Mutations in a minibinder designed against a TIGR02444 family protein

The starting design is a helical minibinder of 93 residues, modelled with its first and fourth helices against a TIGR02444 family protein from Alphaproteobacteria. All structures and binding outcomes described here come from computation rather than experiment.

Target sequence: MSPTSFPPNEFWDFSSRLYARDGVAEASLALQDRHGIDVNLLLFCCWVAASGRGTFEDGELESAIDRVAAWRDNVILPLRDLRRYLKGGAAPAPYQLADELRRVIADIELHGEHVEQLILSAGMTRLGTGSFEAHRQARDAAVNLSRYFAILAIGLDEETDRAALRILVSAAFPSVEDWLVADWI

Starting binder sequence: NRLRRAMIKAINLLIDIKPGDEEKQKKIDALVDKIQKEAEKALDFPSVDSERVRELAQKVLDSKGNPEDLLKAIIELFDAIRKAGYFDQADDN

Predicted complex (target, then binder):
């Protein structure tokens, strides 16, 4: 049986590198846990800036959210719910067998996240021909993230939320000074 | 703190500036002048490395002809003054 392979995807490659950096997974999951925010869309906000596309055009982020909604609601979230249900076992199923199933589901969930990222990047039809200057990109990412929170009707009054977003931006643009990122978020 | 605000404003203008933008260039020039004047006050702060700050203030002046060089110079100056704790003072607005 031939393995399933994904087409090349710059957004996935970017996301994998960013998510592996210190504090990024923790910050992203904190925002997910507090607000139900889609981590893929947080990473997408950063990638649009990092890929030379600047800030979102009118309606562009809303369209991206709409494009992934059915996949998220009908594939990713049910798999995540099942994985979470199996955490710590599911008596009377034997613990080790339920835990092995949980790990298989986690792999399937990750496959679903990869598909979501393909949907997001495929919807980004404009070319990345803008600025690759790191300070501009970092500020653009901050603007994109703030716009996402605004669309979700989530205020940025809580320092905890701003601190998590600063972690994402600083990790995406490590040459940009933390005190400057703090001016934008 | 007047120095902090002037430097941050200059950084944000320099991030946005394009060749031939005379309006932004005039604002940047005025902010560089203000940065020089306000940085002189920072030299008297006990933790400030005055030799380093003078050096970086001169680098800002020397970089006025190149927005990328000017941006980097202002960031270096800011960081040197920040590390001394100068920006931790109560603002006089």
């Amino acid at each position: 049986m031939s393995p399933t392979s994904f087409p090349p995807n710059e957004f996935w490659d970017f996301s994998s590198r960013l998510y592996a950096r210190d504090g990024v997974a923790e910050a992203s999951l904190a925002l997910q846990d507090r607000h139900g925010i889609d981590v893929n869309l947080l990473l997408f906000c950063c990638w649009v800036a990092a890929s030379g596309r600047g800030t979102f055009e009118d309606g562009e982020l809303e369209s991206a959210i709409d494009r992934v909604a059915a996949w998220r609601d009908n594939v990713i979230l049910p798999l995540r719910d099942l994985r979470r249900y199996l955490k710590g076992g599911a008596a009377p199923a034997p613990y080790q067998l339920a835990d092995e199933l949980r790990r298989v589901i986690a792999d399937i969930e990750l496959h679903g996240e990869h598909v979501e990222q393909l949907i997001l990047s495929a919807g980004m039809t404009r070319l990345g021909t803008g600025s690759f200057e790191a300070h501009r990109q970092a500020r653009d990412a901050a603007v994109n993230l703030s716009r996402y929170f605004a669309i979700l009707a989530i205020g940025l009054d809580e320092e905890t939320d701003r601190a998590a977003l600063r972690i994402l931006v600083s990790a995406a643009f490590p040459s940009v000074e933390d005190w400057l990122v703090a001016d934008w978020i | 703190n007047r120095l902090r605000r002037a430097m941050i404003k200059a950084i944000n203008l320099l991030i946005d500036i394009k060749p031939g933008d005379e309006e932004k260039q005039k604002k940047i020039d005025a902010l560089v002048d203000k940065i020089q004047k306000e940085a002189e006050k920072a030299l008297d702060f006990p933790s400030v490395d005055s030799e380093r700050v003078r050096e970086l203030a001169q680098k800002v002046l020397d970089s006025k002809g190149n927005p990328e060089d000017l941006l980097k110079a202002i960031i270096e100056l800011f960081d040197a003054i920040r590390k001394a704790g100068y920006f931790d003072q109560a603002d006089d607005n």

The binder's Ile8, Ile11, Ile75, Phe78 and Arg82 lie against target Trp179, to which binder Asp79 forms a hydrogen bond. Further along the first helix, Asn12 hydrogen-bonds to target Asp183 and Trp184, Ile15 rests on target His135, Arg136 and Trp184, and Asp16 forms salt bridges with target Arg136 and Arg139. Mutations always concern the binder, and each candidate is made from and compared with the reference, the best design so far.

1. After mutation of methionine 7 to serine, isoleucine 15 to leucine and aspartate 79 to serine, the modelled interface is plausibly more stable. Leu15 keeps the isoleucine's partners and adds contact with target Arg139 and a backbone hydrogen bond to Arg136. Position 7 has no persistent contact either way, and Ser79 gives up the hydrogen bond to target Trp179. Binder Ile8 and Ile75 also leave that ring, and Asp16 loses target Arg136. The leucine may fit better, but its share is not isolated. This candidate becomes the reference.

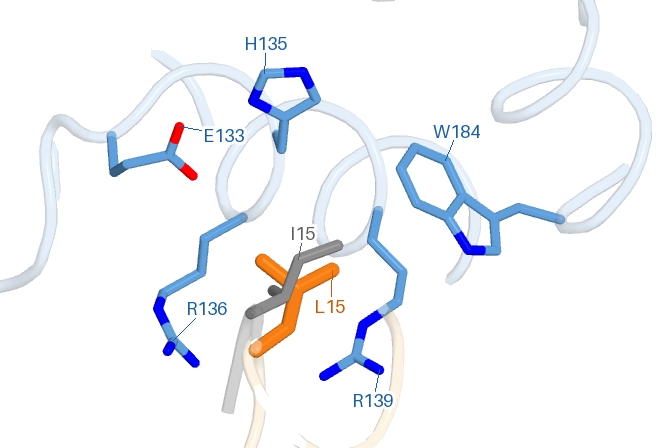
Isoleucine 15 to leucine near target Glu133, His135, Arg136, Arg139 and Trp184, with the old side chain gray, the new one orange and target residues blue. Throughout, dashed lines are the polar contacts of just the one model drawn; some don't hold up in repeat predictions, and the text doesn't count them.

2. Should aspartate 16 be changed to glutamate, isoleucine 75 to asparagine and phenylalanine 78 to tryptophan, recognition is predicted to deteriorate sharply. No reliable binding arrangement emerges. The original residues respectively pair with target Arg139, cover His135, Glu177 and Leu180, and touch Trp179. Altered reach, added polarity or extra bulk could each be responsible.

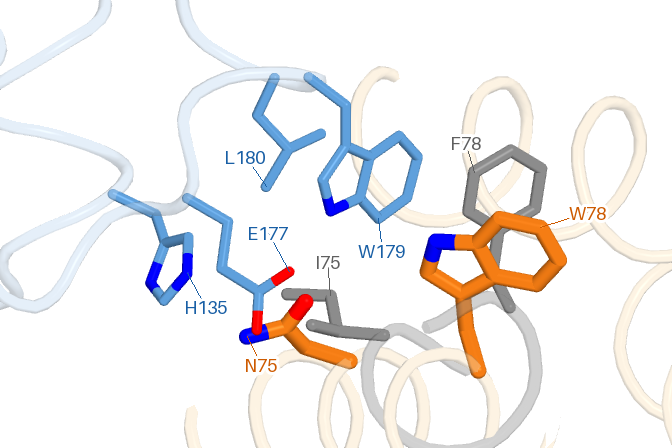
Isoleucine 75 to asparagine and phenylalanine 78 to tryptophan, with target His135, Glu177, Trp179 and Leu180.

3. Under mutation of serine 50 to valine, predicted binding is preserved. Neither residue maintains contact with the target from this site on the third helix, and the reference stands.

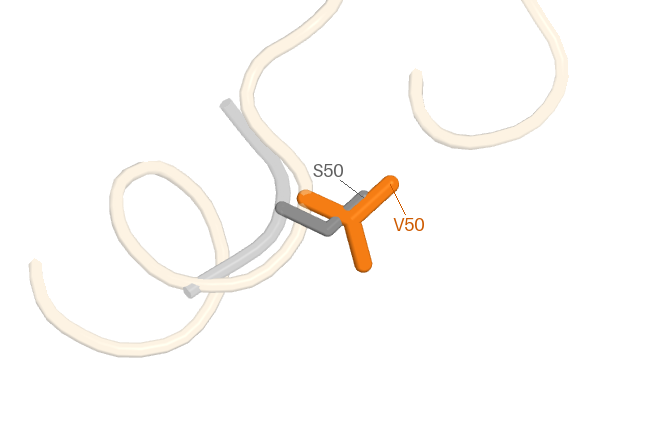
Serine 50 to valine, with no target residue near enough to draw.

4. The computed interface after mutation of isoleucine 11 to histidine is far less stable, and the binder can no longer be placed with confidence. Ile11 lies against target Trp179 and Leu180, a nonpolar surface that probably suits an aliphatic side chain much better than a polar ring.

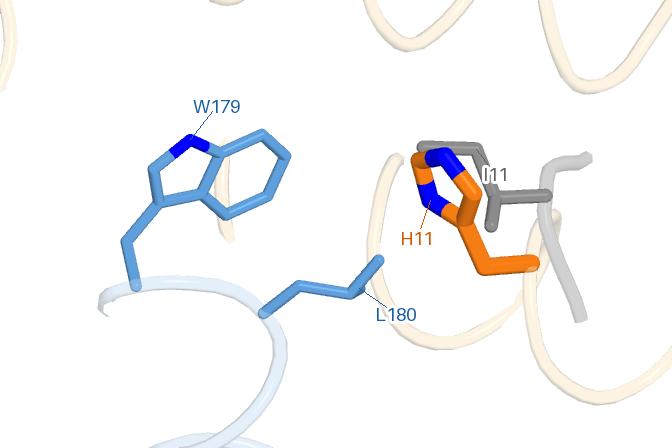
Isoleucine 11 to histidine beside target Trp179 and Leu180.

5. Should phenylalanine 78 be mutated to glycine, recognition is expected to improve. Although the glycine only grazes target Trp179, binder Ile8 and the loop residue Phe87 now meet that ring, and Arg82 gains a salt bridge to target Asp178. Removing the phenyl group seems to let these neighbours close around the tryptophan. The candidate is adopted as the reference.

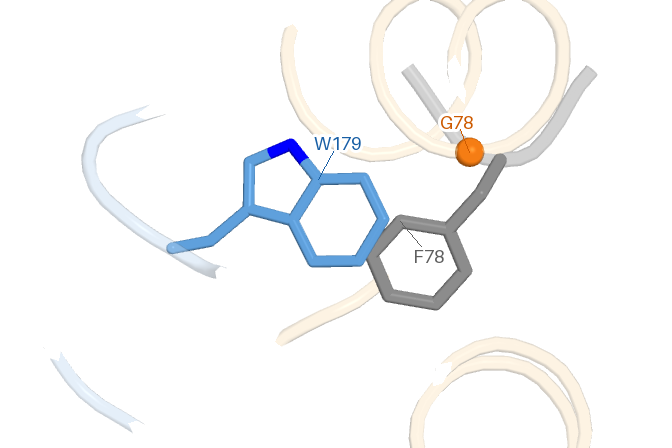
Phenylalanine 78 to glycine beside target Trp179.

6. With isoleucine 8 changed to tyrosine, predicted binding is severely impaired. The isoleucine touches target Trp179 and Asp183, whereas the tyrosine retains only Asp183. Its ring may be too large to settle beside the tryptophan.

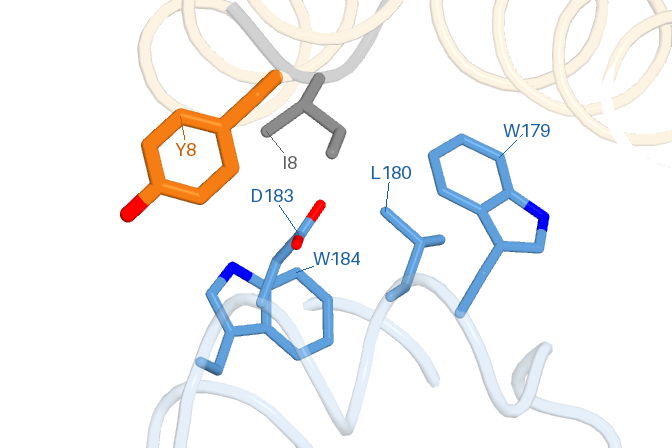
Isoleucine 8 to tyrosine, with target Trp179, Leu180, Asp183 and Trp184.

7. After mutation of glutamate 51 to proline, the modelled interface is plausibly less stable. Neither residue engages the target, yet binder Arg82 loses its salt bridge to target Asp178. The contacts offer no direct cause, though proline may disturb the third helix and thereby the fold.

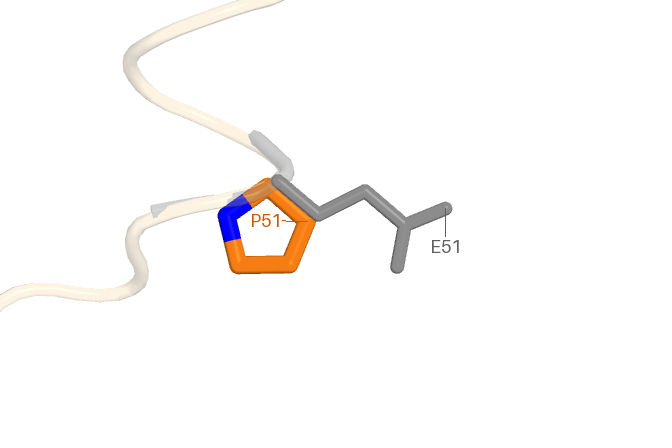
Glutamate 51 to proline, with no target residue within drawing range.

8. Should arginine 4 become glutamate, leucine 61 lysine and arginine 82 histidine, recognition is predicted to decline steeply. Position 4 loses a glancing contact with target Trp179, position 61 stays clear of the target, and His82 keeps Trp179 but loses the salt bridge to Asp178. Removing two positive charges near an acidic part of the target may be costly, as may placing lysine at a hydrophobic position.

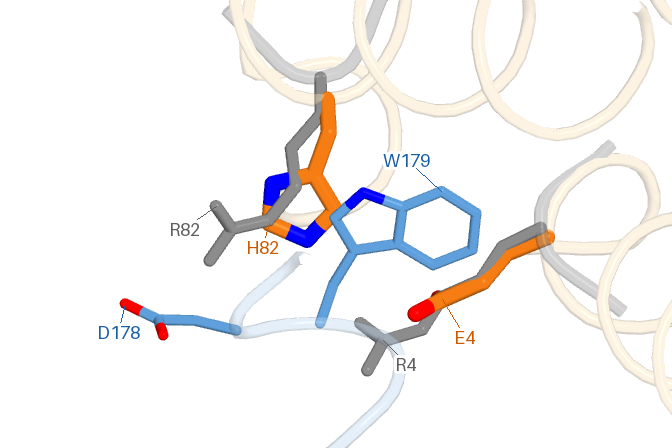
Arginine 82 to histidine and arginine 4 to glutamate, with target Asp178 and Trp179.

9. Under mutation of isoleucine 8 to methionine, aspartate 16 to tryptophan and arginine 82 to histidine, computed binding is greatly impaired, with no dependable model of the complex. The changes remove the charges that pair with target Arg139 and Asp178 and alter a side chain touching Trp179 and Asp183. Their effects cannot be separated.

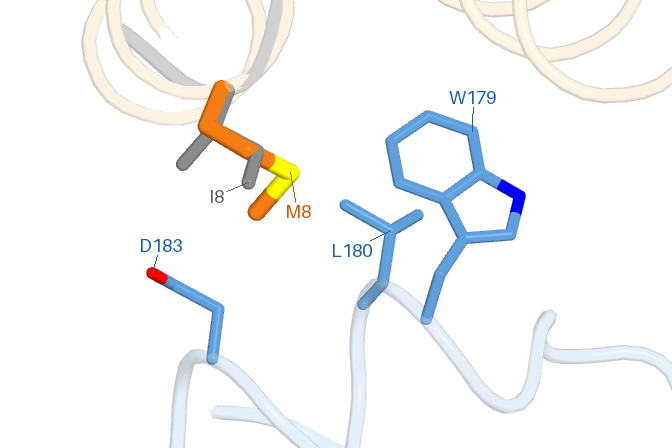
Isoleucine 8 to methionine, overlaid on the earlier design's pose, with target Trp179, Leu180 and Asp183.

10. The interface after mutation of aspartate 16 to leucine, isoleucine 75 to threonine and phenylalanine 87 to tyrosine is predicted to be much less stable. Placement is again uncertain. Leucine cannot form the salt bridge to target Arg139, and the other mutations add hydroxyl groups where nonpolar side chains meet target Leu180 and Trp179. Any of these might contribute.

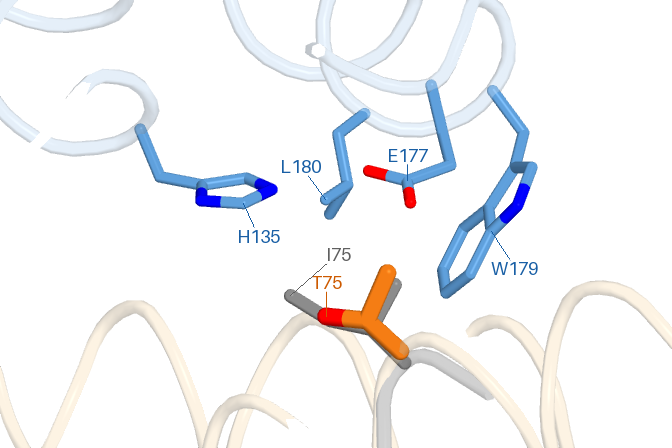
Isoleucine 75 to threonine, overlaid on the earlier design's pose, with target His135, Glu177, Trp179 and Leu180.

11. Should isoleucine 11 become methionine, asparagine 12 isoleucine and aspartate 16 tyrosine, modelled recognition deteriorates greatly, leaving no trustworthy pose. In the reference, Asn12 hydrogen-bonds to target Arg139 and Trp184, and Asp16 also engages Arg139. Losing both polar groups probably leaves that arginine poorly accommodated, although methionine may also fit differently against target Trp179 and Leu180.

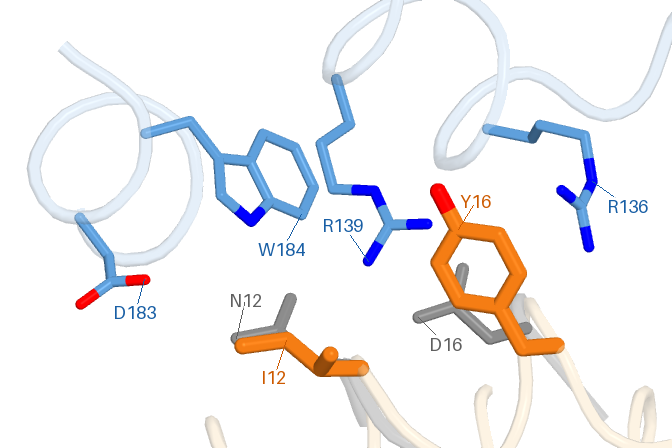
Asparagine 12 to isoleucine and aspartate 16 to tyrosine, overlaid on the earlier design's pose, with target Arg136, Arg139, Asp183 and Trp184.

12. Under mutation of isoleucine 8 to asparagine, serine 50 to valine and aspartate 69 to alanine, predicted binding is improved. Asn8 stays against target Trp179 and Asp183 while adding a hydrogen bond to the latter, and binder Ser7 now reaches Trp179. Positions 50 and 69 make no lasting target contact. The compact amide is a likely contributor, though it is not tested alone. All three mutations enter the reference.

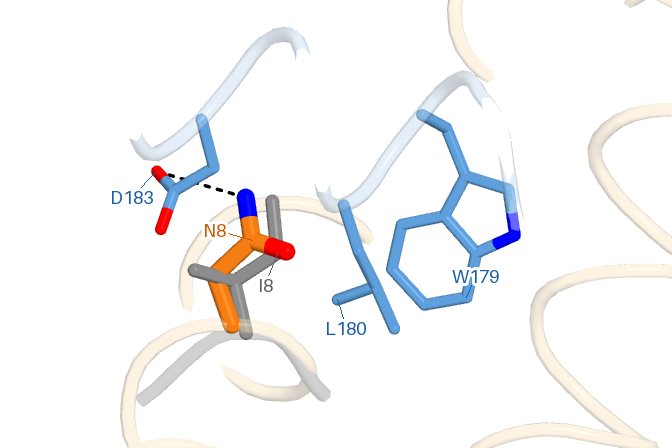
Isoleucine 8 to asparagine, with target Trp179, Leu180 and Asp183.

13. After mutation of arginine 82 to histidine alone, the computed interface is plausibly as stable as before. Histidine retains contact with target Trp179 without the salt bridge to Asp178, which therefore appears dispensable here. This points to the accompanying mutations in candidates 8 and 9. The reference is unchanged.

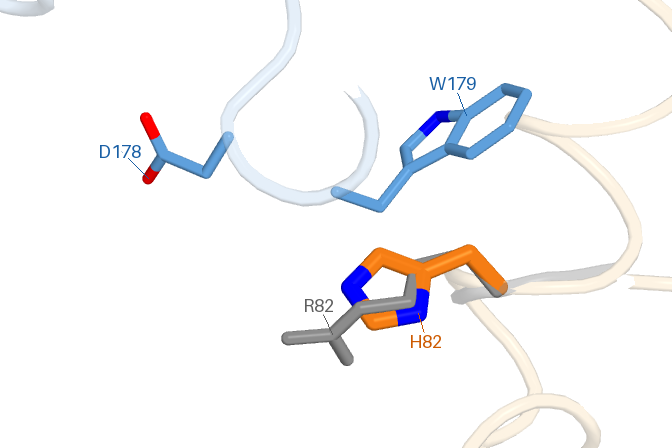
Arginine 82 to histidine beside target Asp178 and Trp179.

14. Should arginine 4 become asparagine, arginine 82 leucine and phenylalanine 87 proline, recognition is expected to worsen considerably. Asn4 still skims target Trp179 but no longer Ala182, Leu82 keeps Trp179 without the salt bridge, and Pro87 loses its hold on the target. The missing aromatic contact and the reduced positive charge are both possible causes.

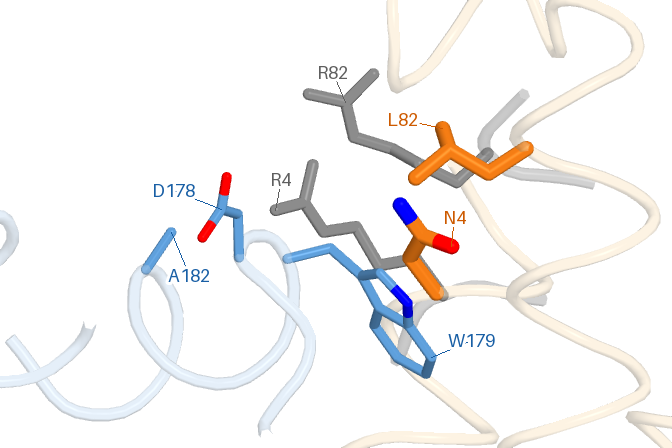
Arginine 82 to leucine and arginine 4 to asparagine, with target Asp178, Trp179 and Ala182.

15. With serine 7 mutated to alanine, modelled binding is preserved. Both small residues lie against target Trp179, suggesting that the hydroxyl adds little. The reference keeps serine.

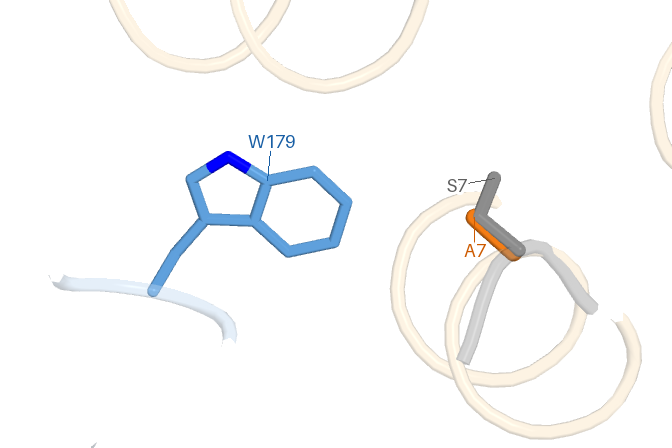
Serine 7 to alanine beside target Trp179.

16. The interface after mutation of lysine 18 to glutamine, isoleucine 75 to valine and arginine 82 to histidine is predicted to be about as stable as before. Loop position 18 stays off the target, and His82 again keeps only Trp179. Val75 retains target His135 and Leu180 but loses Glu177, while binder Leu71 reaches His135, perhaps compensating for the shorter side chain. The reference is retained.

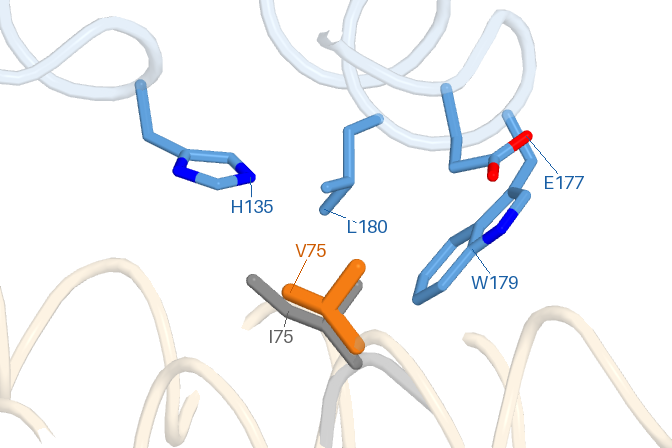
Isoleucine 75 to valine, with target His135, Glu177, Trp179 and Leu180.

17. Should arginine 4 become glutamate, isoleucine 75 valine and arginine 82 histidine, predicted recognition deteriorates markedly. Glu4 loses the light contact with target Ala182, Val75 holds His135 and Glu177 but not Leu180, and His82 behaves as before. Since the latter two mutations are tolerated in candidate 16, suspicion falls on Glu4, which may be repelled by the target's acidic Glu177, Asp178 and Asp183.

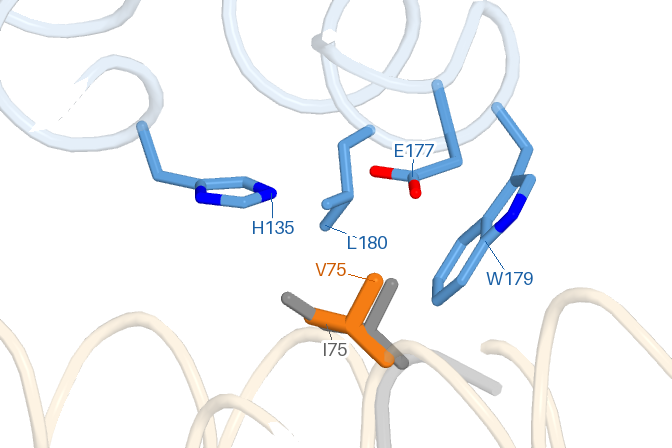
Isoleucine 75 to valine among target His135, Glu177, Trp179 and Leu180.

Candidate 12 is the best design overall, with a confidently modelled interface and far better predicted binding than the starting design. It carries Ser7, Asn8, Leu15, Val50, Ala69, Gly78 and Ser79, the last now hydrogen-bonded to target Trp179.

Final binder sequence: NRLRRASNKAINLLLDIKPGDEEKQKKIDALVDKIQKEAEKALDFPSVDVERVRELAQKVLDSKGNPEALLKAIIELGSAIRKAGYFDQADDN

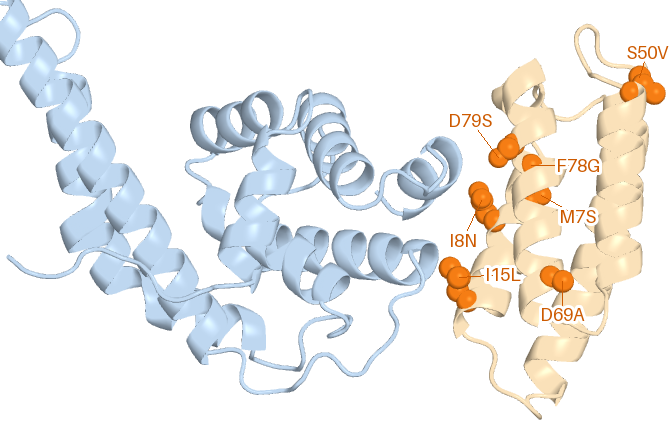
The final complex, with the target pale blue, the binder pale orange and side chains that differ from the start as orange spheres.

The predictions favor a binder that surrounds target Trp179 without crowding it. This means isoleucine at position 11, small residues at 7 and 78, phenylalanine at 87, and arginine or histidine at 82. Position 8 is best served, among the residues tried, by an asparagine that also bonds to target Asp183. Aliphatic side chains at 15 and 75 cover the surface around target His135, while Asn12 and Asp16 supply polar partners for Arg139.

The predictions disfavor histidine at 11, tyrosine at 8 and proline at 51. They also argue for keeping Asp16 and Arg4, since every candidate replacing either fares far worse, although neither is ever changed alone.